Reshaping a nanobody against an archaeal HIT domain protein

The starting design was a nanobody that sat on its target mainly through CDR2, with help from CDR1. The target was a HIT domain-containing protein from a Thermoplasmata archaeon. All structures here were modelled, and every effect on binding is a prediction rather than a measurement.

Target sequence: MPPGTPSAEPCIFCDIVAHRAPAYLVYEDAEAIAFLDIFPFTRGHLLVVPRHHVPRLTDLAPEEHAPYIRALATICRRAERLSPDYNVTLNQGAAAGQIVFHLHFHVIPRYGEANPFTPSARRRLSEEEARALVAELSPP

Starting nanobody: QVQLVESGGGLVQPGRSLRLSCAASGYTIRIYTMAWYRQAPGKQRELVASIYYNDFTRYADSVKGRFTISRDNGKNTVYLQMNSLKPEDTAVYYCNVNVGKYWGQGTQVTVSS

Backbone model:
Amino acid sequence: MPPGTPSAEPCIFCDIVAHRAPAYLVYEDAEAIAFLDIFPFTRGHLLVVPRHHVPRLTDLAPEEHAPYIRALATICRRAERLSPDYNVTLNQGAAAGQIVFHLHFHVIPRYGEANPFTPSARRRLSEEEARALVAELSPP
Amino acid sequence: QVQLVESGGGLVQPGRSLRLSCAASGYTIRIYTMAWYRQAPGKQRELVASIYYNDFTRYADSVKGRFTISRDNGKNTVYLQMNSLKPEDTAVYYCNVNVGKYWGQGTQVTVSS
């Protein structure tokens, strides 16, 4: 069995990277892909995902660090079209709240609200709002 | 504590249908990837179907068009509808939460005349 490729386990982010599963994409390059979180904390909540399936930042090969961080910075600049203020967060491990074990940063625009990070605030993103956000966050 | 309990297995004739259920407790299935696996005697466990948090589904080639995975978030339950069953579908069927951490104890499906 090839190292780092569990043949039997499903991964939604691997399927999105391979265009086998749908996502509201706003960015992709050879190293990374970014798309809307469908259960956002705030309007425009983005996920930035390396194409390589590793669960943790510390599992990503050193030569992949710079391209991945460049993709993250690009997405942060896209988020600035929505708000100058945003959180960039990483949950590493189940105890830290990681649910999908394919490395991803969250970029979460902030709009002056008190605390959006509650479970009850997360609702499924509508297709209409997703399309509007994709148009707003894609290249001109 | 997370628990997954499979049910709905049994002995059926080829061509018939069964619906498996996987009731989850200790967490909400809405945001997780849920999957059905099966293991026939002397064979490795194989992925049969998965349903992702965005409701996208994947199937093994051997079951496409015959099996349907679904979930009811209100009942915290995942289902596998198995139609047109064949003897080669005989196996113990397991429900799993993505990341491999939580497995049910399995339910036996036997397809035989």

Numbering is sequential along each chain, not an antibody scheme. The site was mostly loops. The binder's T33, L47 and S50 gathered around target P10, while its Y52 lay along target P10, C11, I12 and D15. Binder D55 and R58 formed salt bridges with target R124 and D15, respectively. Each trial made one or more swaps in the parent, meaning the best design so far, and was compared with it.

Trial 1 combined A35→K in CDR1 with S50→T and F56→W in CDR2. A35 had grazed target P10, S50 had rested against it, and F56 had covered target R20, A21 and P22. If these swaps were made, the prediction ran, the binder would bind far worse. No reliable pose emerged. All three side chains grew, so crowding is a plausible cause.

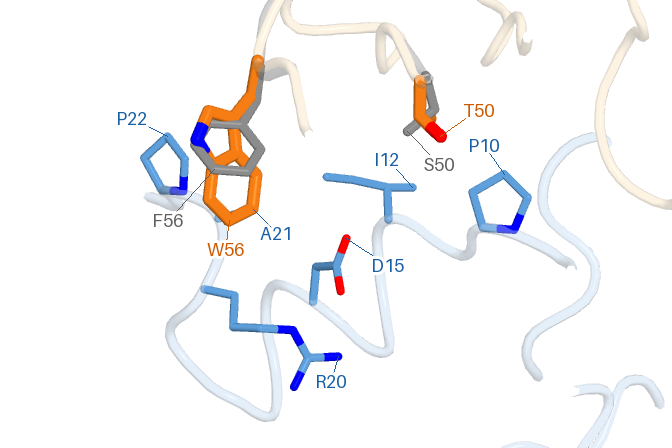
F56→W and S50→T overlaid on the parent's pose near target P10 and R20 to P22, with old side chains gray, new ones orange and target residues blue. Here and below, any dashes link polar atoms that lie close in one sampled model; some don't hold up in repeat predictions, and the text doesn't count them.

Trial 2 made Y32→L, S50→T and N54→V. Y32 had leaned on target I99, S50 on P10, and N54 on I38, with a backbone hydrogen bond to R124. With these swaps, predicted binding came out weaker than the parent's. T50 still met P10, but L32 hardly reached I99, and V54 touched I12 and I38 without the hydrogen bond. Binder I31 also lost target I99, and Y53 lost I38, so thinner packing may explain the decline.

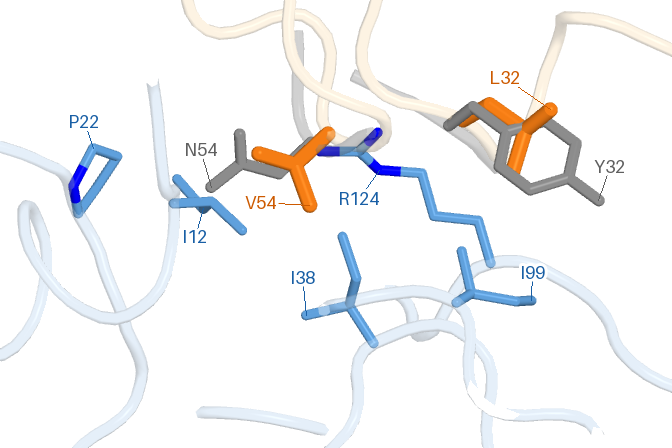
N54→V and Y32→L with target I12, I38, I99 and R124.

Trial 3 altered CDR2 by Y52→M, N54→L and D55→N. Y52 had hydrogen-bonded to target D15 while covering P10 to I12, N54 had met I38 and R124, and D55 had paired with R124. The modelled grip was greatly loosened, and the binder found no convincing placement. Losing the tyrosine's ring and hydroxyl together with the aspartate's charge may have removed too much at once.

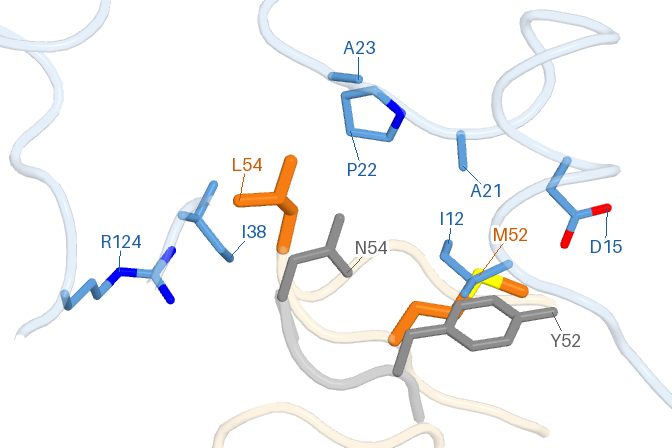
Y52→M and N54→L with target I12, D15, I38 and R124.

Trial 4 brought S50→E, Y52→L and N54→Q, replacing the residues against target P10, the stretch from P10 to D15, and I38. The thing to know about this set was that it sharply weakened the predicted interaction. The pose was again uncertain. Leucine cannot hydrogen-bond to target D15, and glutamate may have put an unpartnered charge against the nonpolar proline.

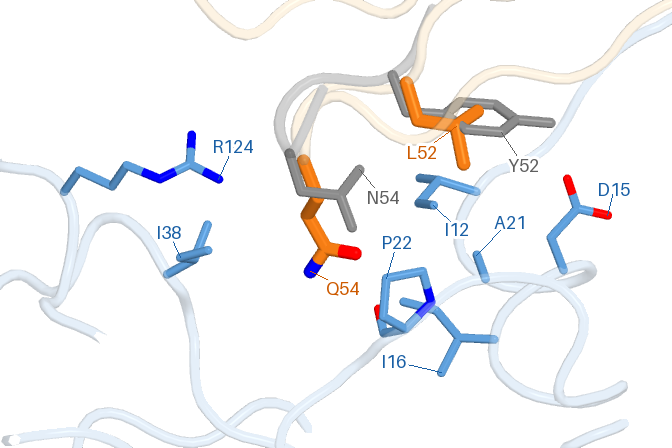
Y52→L and N54→Q overlaid on the parent's pose near target I12, D15 and I38.

Trial 5 made the single CDR2 swap Y53→I. The tyrosine had touched target I12, F13, I38 and F39. Basically, the swap pushed predicted binding upward, and this design became the parent. I53 packed only against F39, and binder N54 lost its hydrogen bond to R124, so the contacts do not explain the gain. A compact, branched side chain may simply have fitted this hydrophobic patch with less strain.

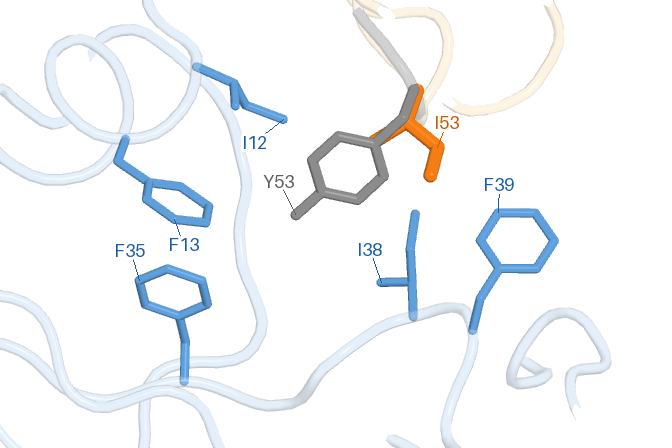
Y53→I with target I12, F13, I38 and F39.

Trial 6 tried I31→F in CDR1, where the isoleucine had rested on target I99. Placed in the parent, it left computed binding about where it was, and it was not kept. F31 lay against target F39 instead, and binder N54 regained its bond to R124. One hydrophobic contact seems to have been traded for another of similar worth.

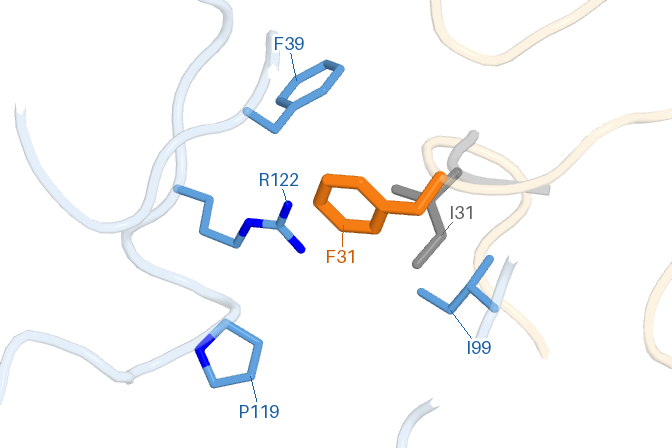
I31→F with target F39, I99 and R122.

Trial 7 joined R30→V and I31→F in CDR1 with V99→G in CDR3. R30 had touched target F39, I31 target I99, and binder V99 target E9. Given these swaps, the binder was expected to bind better, and all three were carried forward. V30 kept F39, F31 reached both F39 and R122, and G99 only brushed E9, while framework W103 picked up target M1. Since I31→F alone had been neutral, the gain probably needed at least one companion. Removing a positive charge from an arginine-rich region of the site may have helped.

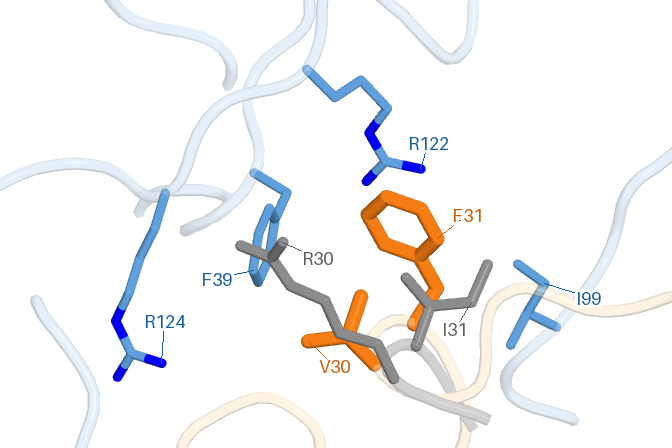
I31→F and R30→V with target F39, I99, R122 and R124.

Trial 8 made Y32→D, R58→N and, in CDR3, K101→N. Y32 had packed against target I99, R58 had paired with target D15 while lying close to R20, and K101 had no lasting contact. With these swaps, modelled binding came out stronger, giving a new parent. D32 still touched I99, N58 hydrogen-bonded to D15, and N101 stayed clear of the target. Binder N98 also gained a contact with P10. Asparagine may have satisfied D15 without repelling R20, though all three swaps made the binder less positive and none was tested alone.

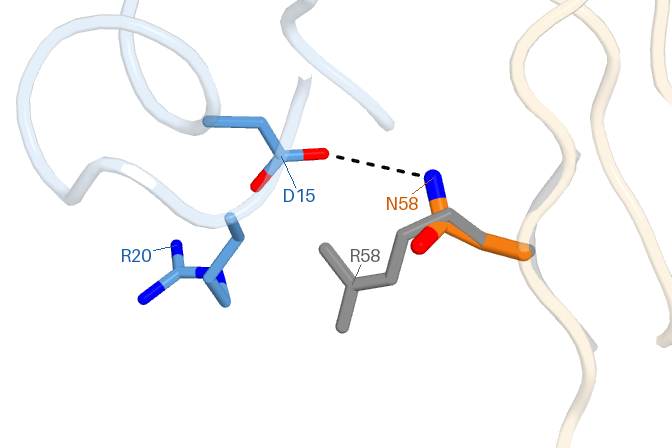
R58→N with target D15 and R20.

Trial 9 altered the binder by Y27→T, F31→I and G99→A. Y27 had grazed target I99, F31 had lain against F39 and R122, and G99 had brushed target I99 and F101. The predicted grip was loosened a great deal. T27 and I31 held no steady contact, and A99 only skimmed target E9 and P10. Binder V30 lost F39, I53 lost the contact it had by then made with I38, and D32 moved from target I99 to V100. Isoleucine had served at position 31 earlier, so the cost probably depended on the changed surroundings.

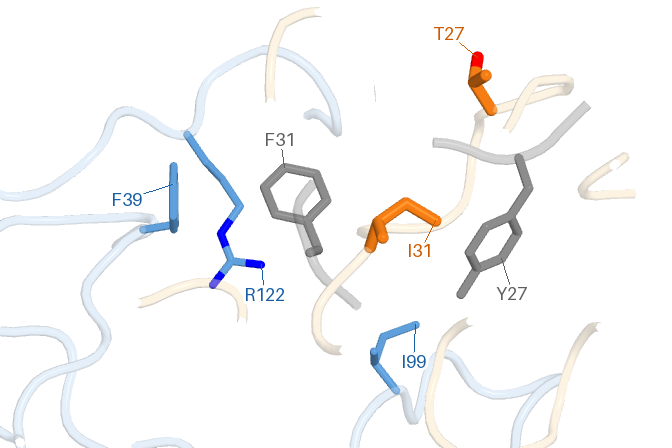
F31→I and Y27→T with target F39, I99 and R122.

Trial 10 introduced S50→N, N54→R and G99→E. S50 had sat against target P10, N54 now hydrogen-bonded to the backbone of P22, and G99 lay lightly by target I99 and F101. What mattered about this set was that it greatly weakened the computed interaction. No dependable pose remained. Each replacement was bulkier, and the arginine may also have been repelled by target R124.

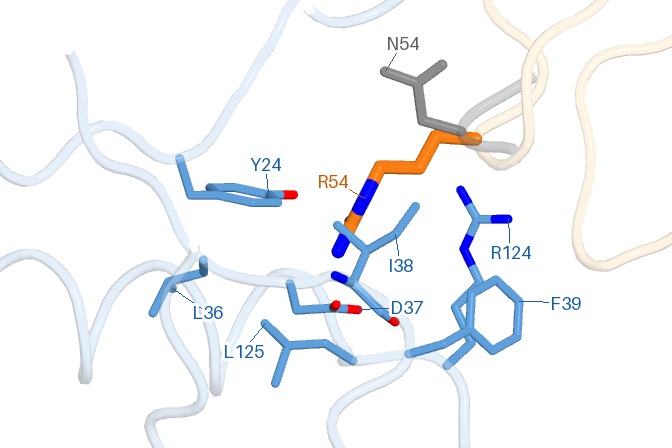
N54→R overlaid on the parent's pose near target I38, F39 and R124.

Trial 11 made F31→A, D55→S and F56→E. The phenylalanines had covered target F39 and R122, and R20 to P22, while D55 had paired with R124. In short, the swaps pushed predicted binding far downward. The model could not place the binder with confidence. Stripping two aromatic rings probably cost too much packing, even though glutamate might have complemented target R20.

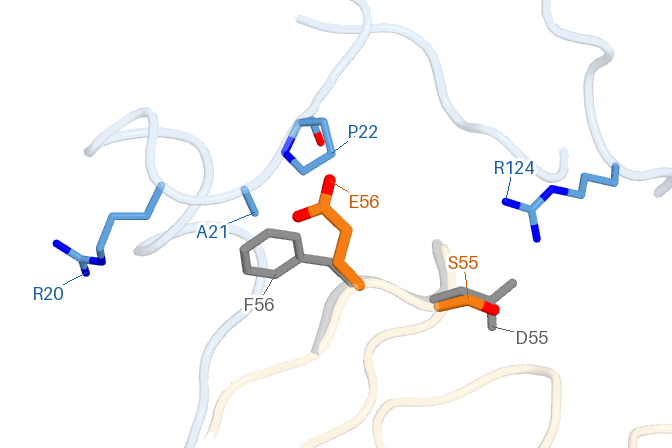
F56→E and D55→S overlaid on the parent's pose near target R20 to P22 and R124.

Trial 12 combined D32→V, D55→Q and F56→Y, at positions facing target I99, R124 and R20 to P22, respectively. Placed in the parent, they shifted modelled binding very unfavorably. Yet V32 still met I99, and Y56 kept its packing and added a hydrogen bond to the backbone of R20. Q55 scarcely touched R124. The contacts explain little of so large a fall, although losing two negative charges may have contributed.

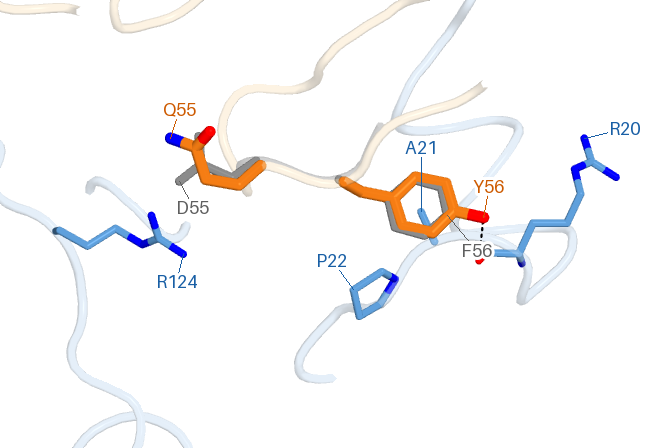
F56→Y and D55→Q with target R20 to P22 and R124.

Trial 13 tried T33→Y, I53→K and D55→T. T33 had rested on target P10, I53 on I38 and F39, and D55 had formed its salt bridge with R124. If these swaps were made, the binder was expected to bind far worse. No trustworthy pose was found. Lysine likely suited the hydrophobic patch poorly, and tyrosine may have been too large beside P10.

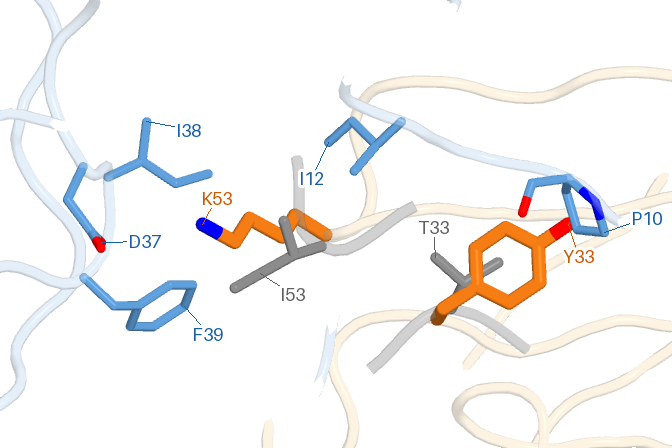
I53→K and T33→Y overlaid on the parent's pose near target P10, I38 and F39.

Trial 14 made F31→L, S50→G and Y52→H. F31 had touched target F39 and R122, and S50 had touched P10. Y52 had lain along its usual stretch, hydrogen-bonding to target D15 and the backbone of C11. With these swaps, predicted binding came out far weaker, with no settled pose. Histidine is aromatic but shorter than tyrosine and may have missed those partners, while the other swaps also removed packing surface.

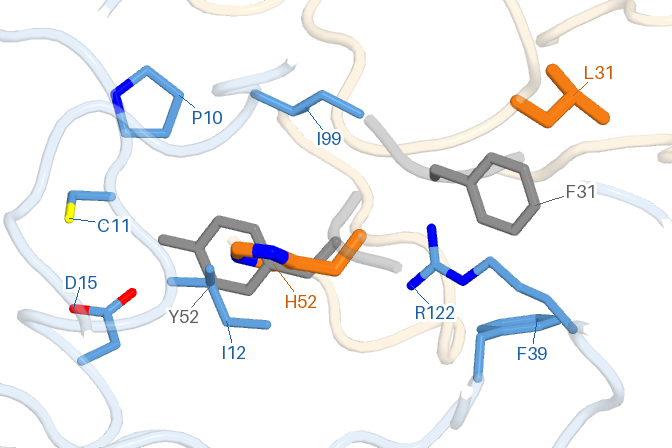
Y52→H and F31→L overlaid on the parent's pose near target C11, D15, F39 and R122.

Trial 15 altered the binder by D55→E alone, lengthening the side chain that had paired with target R124. The computed grip stayed much as it was, and the parent was retained. E55 made only glancing contact with R124. The salt bridge itself therefore seemed dispensable, at least while a negative charge stayed nearby.

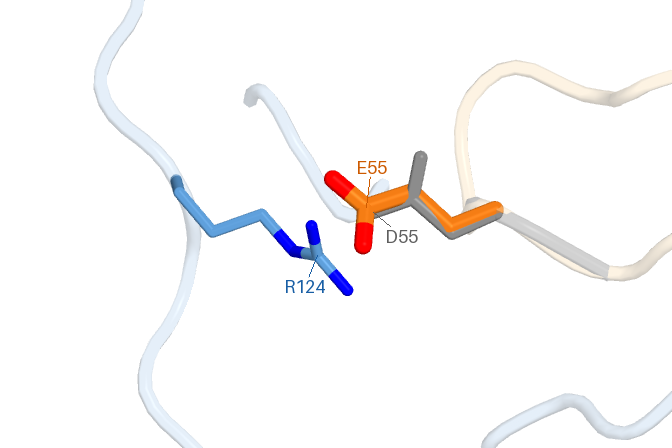
D55→E with target R124.

The best design overall came from trial 8 and carried R30→V, I31→F, Y32→D, Y53→I, R58→N, V99→G and K101→N. It was predicted to bind far better than the start, with a confidently modelled interface. Its framework also held the target's N-terminus, with binder R45, Y94 and W103 against target P2.

Final nanobody: QVQLVESGGGLVQPGRSLRLSCAASGYTIVFDTMAWYRQAPGKQRELVASIYINDFTNYADSVKGRFTISRDNGKNTVYLQMNSLKPEDTAVYYCNVNGGNYWGQGTQVTVSS

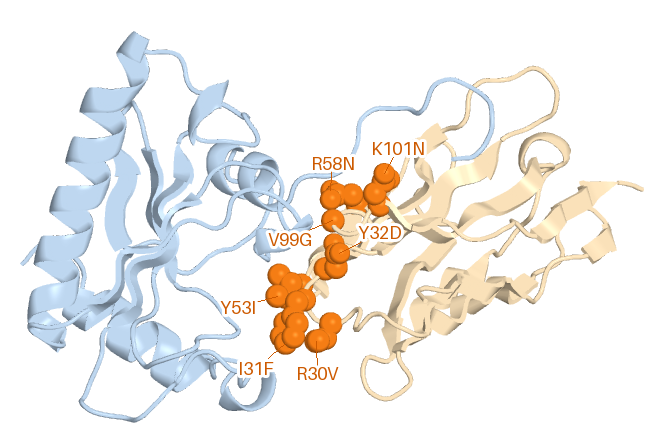
The whole final complex, with the target pale blue, the binder pale orange and the side chains that differ from the start as orange spheres.

For this target, the predictions favored an interface centered on CDR2. They favored tyrosine at binder position 52 to cover target P10 to I12 and hydrogen-bond to D15, small residues at 33 and 50 beside P10, and phenylalanine at 56 over R20 to P22. Those preferences are tentative, because these positions were only changed in groups. The clearest lesson was isoleucine rather than tyrosine at 53, against target I38 and F39, with V30 and F31 extending that nonpolar cover in the best design.

Around this core, the predictions favored asparagine at binder positions 54 and 58, an acidic residue at 55 near target R124, and less positive charge overall. They argued against bulk or charge beside target P10, positive side chains at binder positions 53 and 54, and the loss of several packing residues at once.